# Reshaping a minibinder for Holliday junction resolvase

The target is Holliday junction resolvase.

Target sequence: MKYVITVEGIEAAPQGSKRHIGRGIMIESCKRVKSWRDAVRVEANKVVGELIEEPVHIDLVFWFHRPKSHLNAKGELKQSAPKYPTTRNKGDIDKLCRSTLDALTLSAIADDSQVVSLQAQKYYCDKKYTIKPHSMITIQTICKGSGDE

Starting binder: SPELEMEKQRLAQLQDSLGMVERVLEFLKKNPEAGDDDQVSGNKLSRELIKREIAETKERIRRLQQ

Predicted complex (target, then binder):
Amino acid sequence: MKYVITVEGIEAAPQGSKRHIGRGIMIESCKRVKSWRDAVRVEANKVVGELIEEPVHIDLVFWFHRPKSHLNAKGELKQSAPKYPTTRNKGDIDKLCRSTLDALTLSAIADDSQVVSLQAQKYYCDKKYTIKPHSMITIQTICKGSGDE
Amino acid sequence: SPELEMEKQRLAQLQDSLGMVERVLEFLKKNPEAGDDDQVSGNKLSRELIKREIAETKERIRRLQQ
């Protein structure tokens, strides 16, 4: 079984980390990560009609907004612009996976321990294809019965 | 009509999804230690949005059957 969940109109948000707020009390951007988890949950619930309890492979692809500072006056990608979203504000790939798996738990899968294989990528949106910020989540069940049949 | 059959399939899927979300919320009500406030509030939000989508899909089906 294969499920494809597309989350449009929002950038993925990393699970919060307290290590990046200088001195004083950490100010977590809880609203951004909560909005991300709510968006994932809603889209998962539209696709999955019964919680998946089998082992799964999950593939996660995150497309982030490419800032105008990466483009020249003609709208072309500057030679100095990074190819991938490696800035701290877009988040570490493992933290993006963590927030996403938290949202999928009790919305598509019963428990995140079911995830036996995980693949993730992050990209900037591509002007050539007019791709807006979005993410693609693929859940594929792993059949255990094929060995004895 | 392919369009009508697509909307009927969408409706059936949404009804299954609503049933799942309601079962999850009932489970969390009976087992409050099994989840957190975010899972409860997020699934409540999803329930309301799925109900709205069901109503809209039913209306599209009604129009296609005219």

Every structure and binding outcome here is predicted by computation, and none has been measured.

## L49V

The first candidate shortens Leu49, on the binder's second helix, where it rests against the target's Val42. The replacement is predicted to stabilize the complex greatly and becomes the running best.

Valine keeps the Val42 contact, and the binder's Glu53 now lies against the target's Lys46. A smaller hydrophobic side chain may let the helix settle closer.

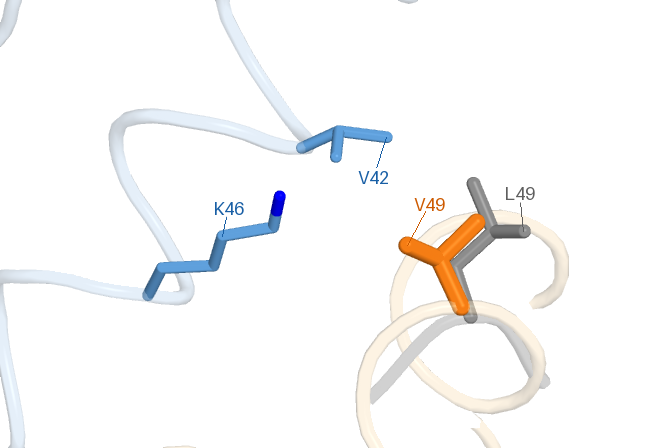
L49V beside Val42 and Lys46, with the old side chain gray, the new one orange and target residues blue. Each close-up shows one of several predicted models, with close polar atoms joined by dashes; the text follows the consensus of the predictions, so the two can differ.

## M20L and V24H

Two replacements arrive together on the binder's first helix. Met20 lies along the target loop from Val48 to Leu51, and Val24 touches that same Leu51. The pair is predicted to destabilize the complex severely.

No reliable bound arrangement emerges. A polar histidine may suit the greasy Leu51 poorly, but this candidate cannot separate the two changes.

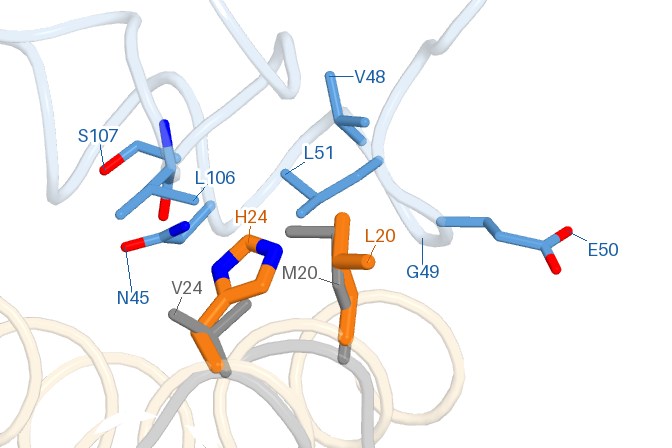
M20L and V24H overlaid on the earlier pose, near target residues Val48 to Leu51 and Leu106.

## D16A

The binder's Asp16, a first-helix residue that only grazes the target's Gly49, becomes alanine. Predicted stability is essentially unchanged, so the running best stands.

Alanine grazes Gly49 too, suggesting that the charge contributes little here.

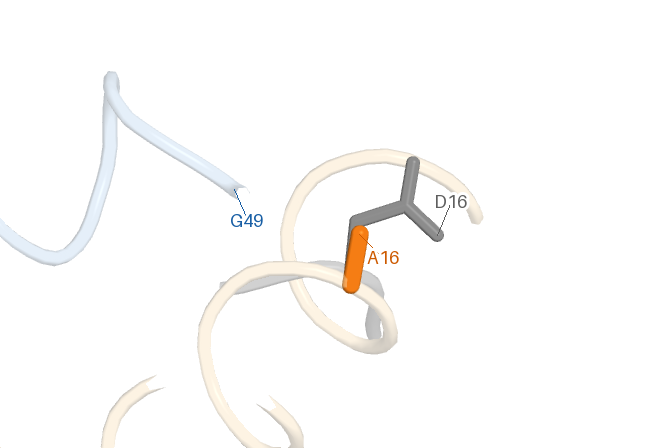
D16A next to the target's Gly49.

## S17G

Ser17, on the binder's first helix, hydrogen-bonds to the backbone of the target's Asn45. Replacing it with glycine is predicted to stabilize the complex, and S17G joins L49V in the running best.

Gly17 only brushes the target's Asn45, Val48 and Gly49. Nearby, binder Met20 gains contact with Asn45 and binder Arg23 hydrogen-bonds to the Gly49 backbone, while binder Gln13 loses its bond to the backbone of target Val47. Removing the side chain probably lets the helix nestle against the loop.

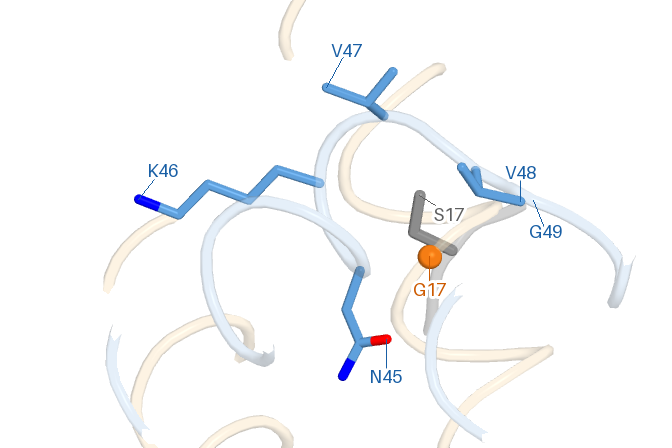
S17G facing target residues Asn45 to Gly49.

## S46A

On the second helix, binder Ser46 sits against the target's Val42 and hydrogen-bonds to both its backbone and Asn45. With alanine here, the complex is predicted to be about as stable as before, and serine stays.

Alanine touches both target residues. Binder Ile50 gains contact with target Lys46, while binder Met20 leaves Asn45. The new packing may offset the lost hydrogen bonds.

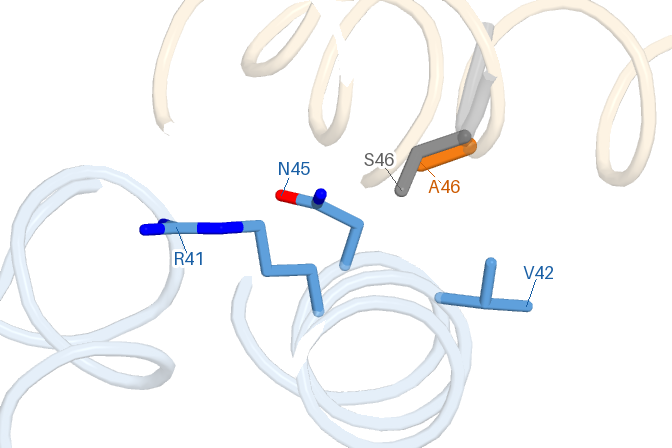
S46A with the target's Arg41, Val42 and Asn45.

## G17L and L45V

This candidate puts leucine at binder Gly17, close to the target's Asn45, Val48 and Gly49, and valine at binder Leu45, which leans on the target's Asp38. A large destabilization is predicted.

The binder finds no dependable placement. Leucine could crowd the space glycine leaves, though the shorter side chain at 45 may also cost something.

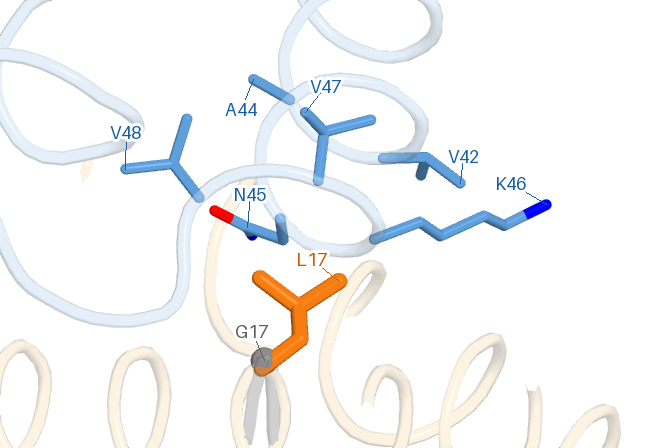
G17L overlaid on the earlier pose, near target Val42 and Ala44 to Val48.

## V21Q and V24T

Two valines on the binder's first helix turn polar: Val21, which contacts target Asn45, and Val24, which contacts target Leu51. Together the replacements are predicted to destabilize the complex, and neither is kept.

Gln21 and the Gly17 backbone hydrogen-bond to Asn45, Thr24 meets target Leu106, and binder Gln39 reaches target Thr105 and Leu106. However, binder Met20 loses Asn45, and binder Ser46 loses its bond to target Val42. The added hydrogen bonds may not repay the cost of taking polar groups out of water.

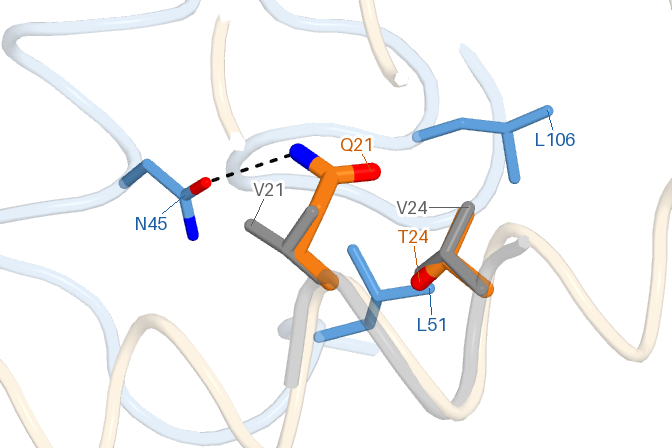
V21Q and V24T among the target's Asn45, Leu51 and Leu106.

## G17R and L45K

Positive side chains replace binder Gly17, beside target Asn45, and binder Leu45, against target Asp38. This is predicted to destabilize the complex sharply.

There is no trustworthy structure to inspect. Lysine could in principle pair with the target's aspartate, but arginine may be too bulky for position 17. Neither effect is isolated.

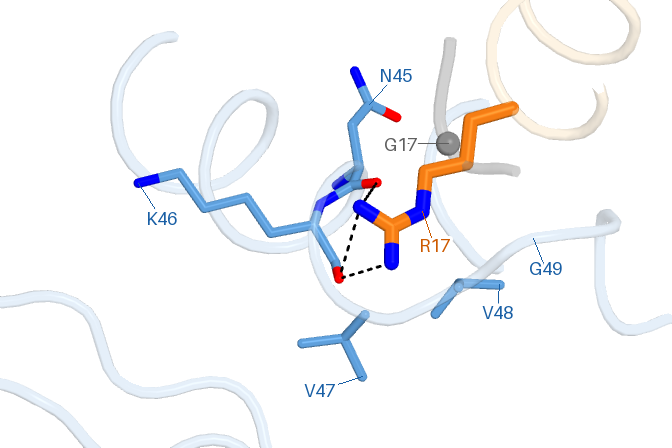
G17R alongside target residues Asn45 to Gly49.

## D38Y

The binder's own Asp38, on the second helix, forms salt bridges with the target's Lys34, Arg37 and Arg41, despite lying near the target's like-charged Asp38. Tyrosine in its place is predicted to destabilize the complex greatly.

The tyrosine lies against both arginines and hydrogen-bonds to the Arg37 backbone, but the salt bridges vanish. Binder Leu28 loses target Leu106, and binder Ser41 and Ser46 lose hydrogen bonds to target Lys34 and Val42. Packing seems a poor substitute for charge in this basic patch.

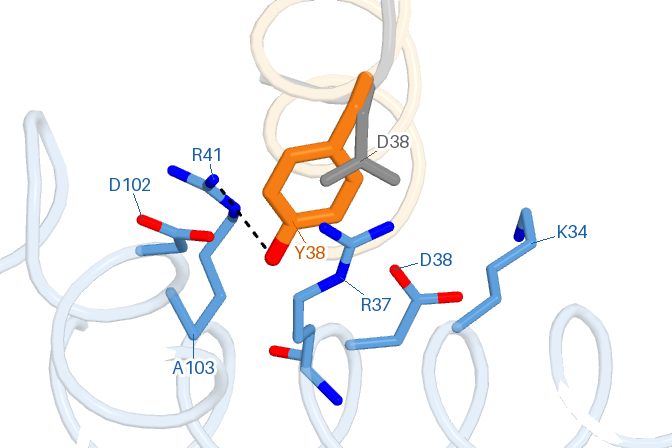
D38Y amid the target's Lys34, Arg37, Asp38 and Arg41.

## D16A and M20L

Here alanine replaces binder Asp16, at the edge of target Gly49, and leucine replaces binder Met20, which touches the target's Asn45, Val48 to Leu51, and Ser107. The combination is predicted to stabilize the complex, and both replacements enter the running best.

Ala16 still skims Gly49. Leu20 keeps only the four contacts from Val48 to Leu51, and binder Val24 eases away from Leu51, so contacts do not explain the gain. Leucine's lower flexibility might help, since D16A alone is neutral in an earlier background. The result also casts suspicion on histidine in the M20L and V24H pair.

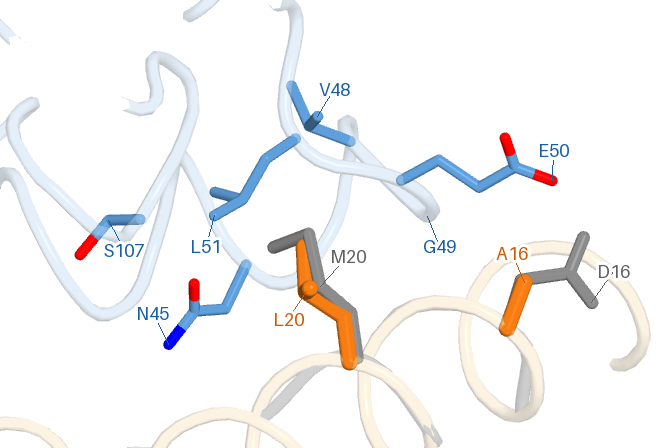
D16A and M20L near the target's Asn45, Val48 to Leu51, and Ser107.

## D38S

Serine now replaces binder Asp38, the salt-bridge partner of target Lys34, Arg37 and Arg41. The prediction is a much less stable complex.

Serine scarcely reaches Arg37, and binder Ser41 loses its bond to Lys34. With both a small and a large neutral residue faring badly, the negative charge is probably what matters.

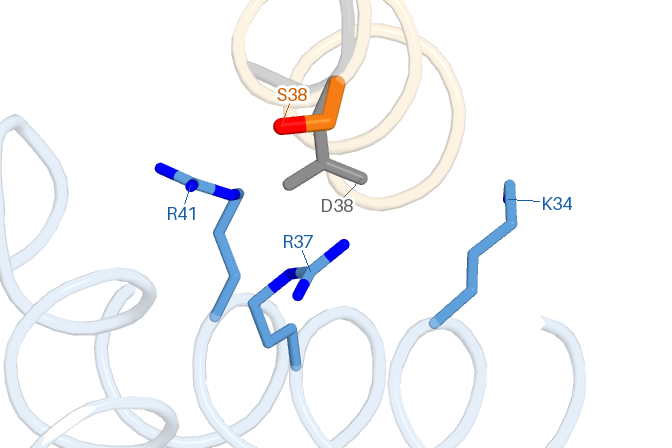
D38S with the target's Lys34, Arg37 and Arg41.

## G17Q

Binder Gly17, lightly touching the target's Asn45, Val48 and Gly49, becomes glutamine. This single replacement is predicted to destabilize the complex severely.

No convincing bound structure forms. A long side chain here is evidently disruptive by itself, probably because helix and loop sit so close.

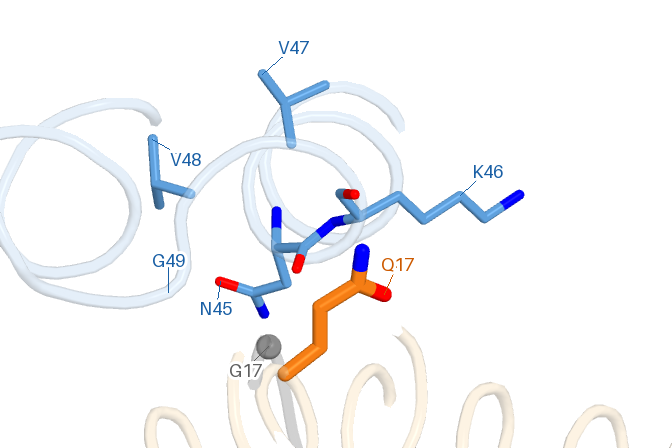
G17Q beside target residues Asn45 to Gly49.

## G17T

Threonine, a more compact residue, takes the place of the same glycine opposite target Asn45 and the adjoining loop. It too is predicted to destabilize the complex heavily.

The binder's placement becomes uncertain. Serine is accommodated in earlier designs, so even threonine's extra methyl group may exceed the available room.

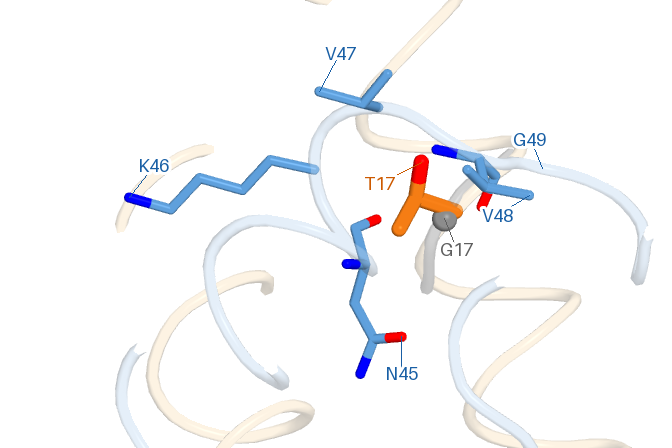
G17T overlaid on the earlier pose, with target residues Asn45 to Gly49.

## R23K

Arg23, on the binder's first helix, donates a hydrogen bond to the backbone of target Gly49. Swapping it for lysine leaves predicted stability about level, and arginine remains.

Lysine makes no lasting contact with the target, which suggests that the bond is dispensable.

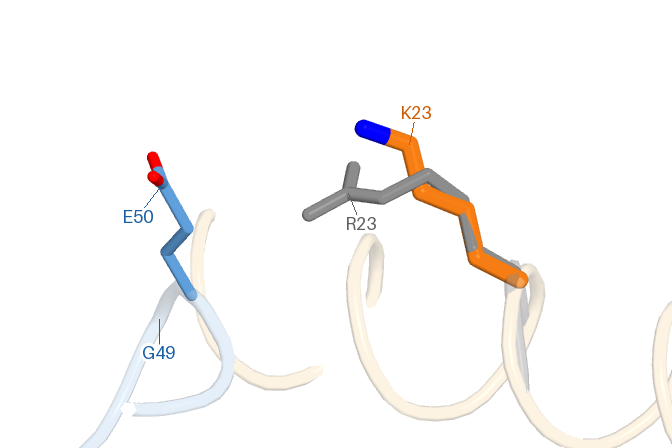
R23K near the target's Gly49 and Glu50.

## V24A

Binder Val24, now only brushing the target's Leu51 and Leu106, is trimmed to alanine. The candidate is predicted neither to stabilize nor to destabilize the complex appreciably, and the running best holds.

Alanine just reaches Leu106. The binder's Leu20, Phe27 and Ile50 gain contacts with target Ser107, Leu106 and Lys46, respectively, while binder Ser46 loses its bond to target Val42. These shifts may cancel out.

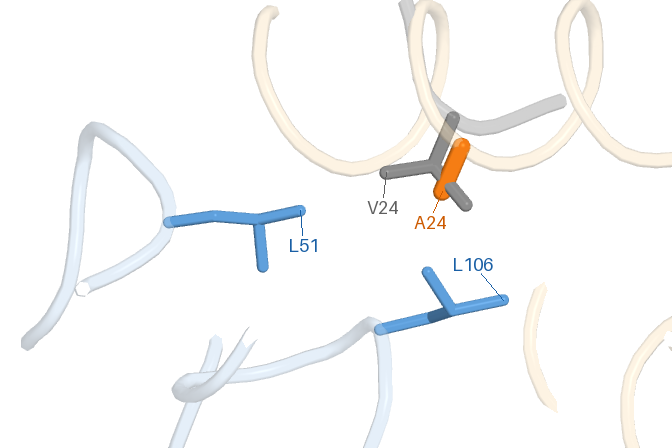
V24A with the target's Leu51 and Leu106.

## S46D

Aspartate replaces binder Ser46, the hydrogen-bond partner of target Asn45 and the Val42 backbone. The complex is predicted to be strongly destabilized.

No clear binding geometry remains. Because alanine is tolerated, the likely problem is added charge or bulk in a snug site, more than the missing hydroxyl.

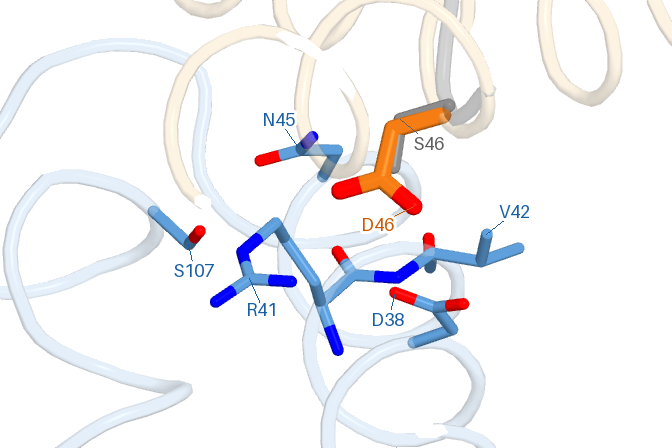
S46D overlaid on the earlier pose, near target Asp38, Arg41, Val42 and Asn45.

## N43Y and T57V

Both replacements fall on the binder's second helix. Asn43 lightly touches the target's Arg41, Asn45, Leu106 and Ser107, whereas Thr57 has no consistent partner. This candidate is predicted to destabilize the complex greatly.

Without a reliable arrangement, new contacts cannot be read. Crowding by tyrosine is plausible given its location, but T57V cannot be excluded.

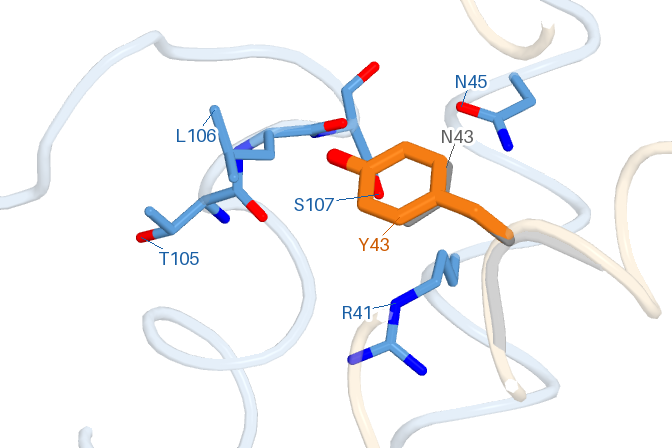
N43Y overlaid on the earlier pose, among target Arg41, Asn45 and Thr105 to Ser107.

## I50D

Ile50, which rests on target Asn45 from the binder's second helix, becomes aspartate. A steep loss of stability is predicted for the complex.

The binder has no well-defined position on the target. Aspartate probably removes useful nonpolar surface while putting a charge where water has limited access.

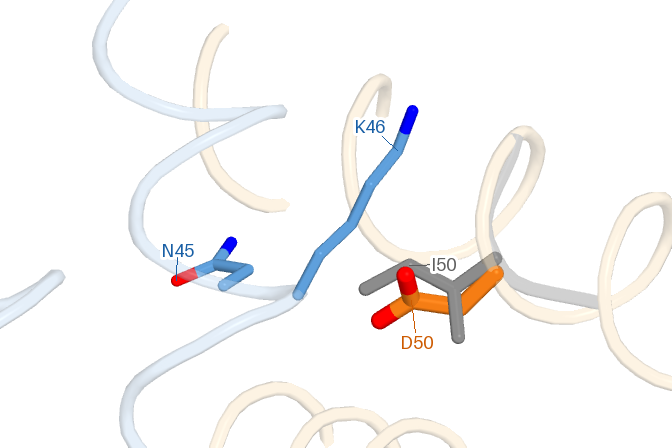
I50D overlaid on the earlier pose, beside target Asn45 and Lys46.

## N43E and S46W

Glutamate replaces binder Asn43, near the target's Arg41, Asn45, Leu106 and Ser107, and tryptophan replaces binder Ser46, against target Val42 and Asn45. The pair is predicted to destabilize the complex severely.

No credible docked structure results. Tryptophan seems too large for serine's niche, although glutamate may contribute.

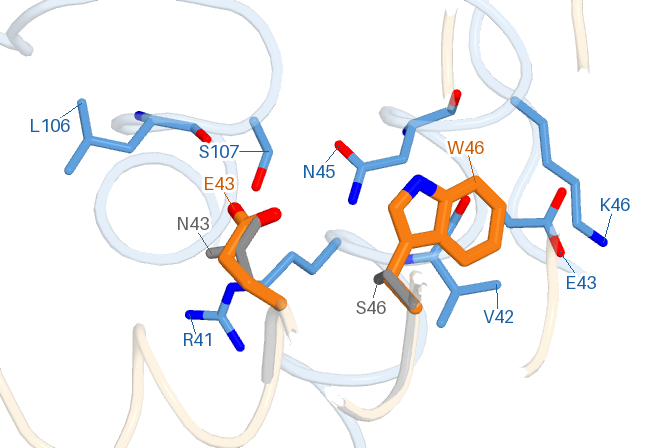
N43E and S46W overlaid on the earlier pose, near target Arg41, Val42, Asn45 and Leu106.

## The design with D16A, S17G, M20L and L49V

The best design overall carries these four replacements and is predicted to form a far more stable complex than the starting binder.

Final sequence: SPELEMEKQRLAQLQAGLGLVERVLEFLKKNPEAGDDDQVSGNKLSREVIKREIAETKERIRRLQQ

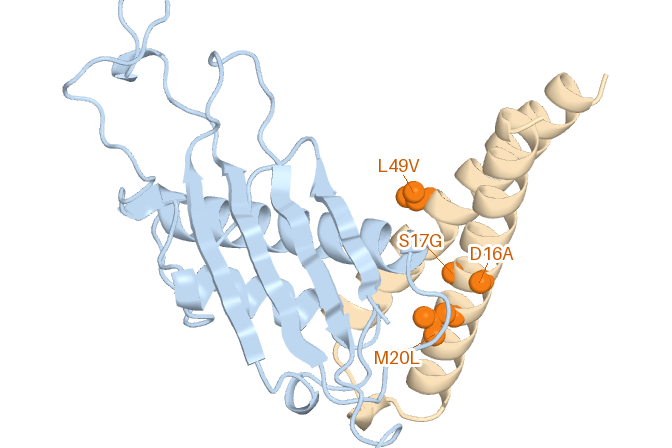
The whole final complex, with the target pale blue, the binder pale orange and side chains that differ from the start as orange spheres.

## What this target wants from a binder

The predictions favor a negative charge at binder position 38, facing the target's Lys34, Arg37 and Arg41, with binder Ser41 adding a hydrogen bond to Lys34. Neither tyrosine nor serine stands in for the aspartate.

Around the target's Val42 and Asn45, they favor compact binder residues: glycine at 17, serine or alanine at 46, and valine over leucine at 49. The binder's Val21, Leu45 and Ile50 supply nonpolar packing along this target helix, while its Leu14 and Glu53 meet target Lys46, the glutamate through a salt bridge.

The target loop from Val48 to Leu51 is matched by a hydrophobic residue at binder position 20, with leucine favored in combination with Ala16. Positions 16, 23 and 24 accept the modest single replacements tried there.

The clearest things to avoid are anything larger than serine at 17, a neutral residue at 38, and aspartate at 46 or 50. Paired replacements also argue, less directly, against large aromatics at 43 or 46 and against making both 21 and 24 polar. In these predictions, a close fit and a well-placed charge appear to matter more than extra hydrogen bonds.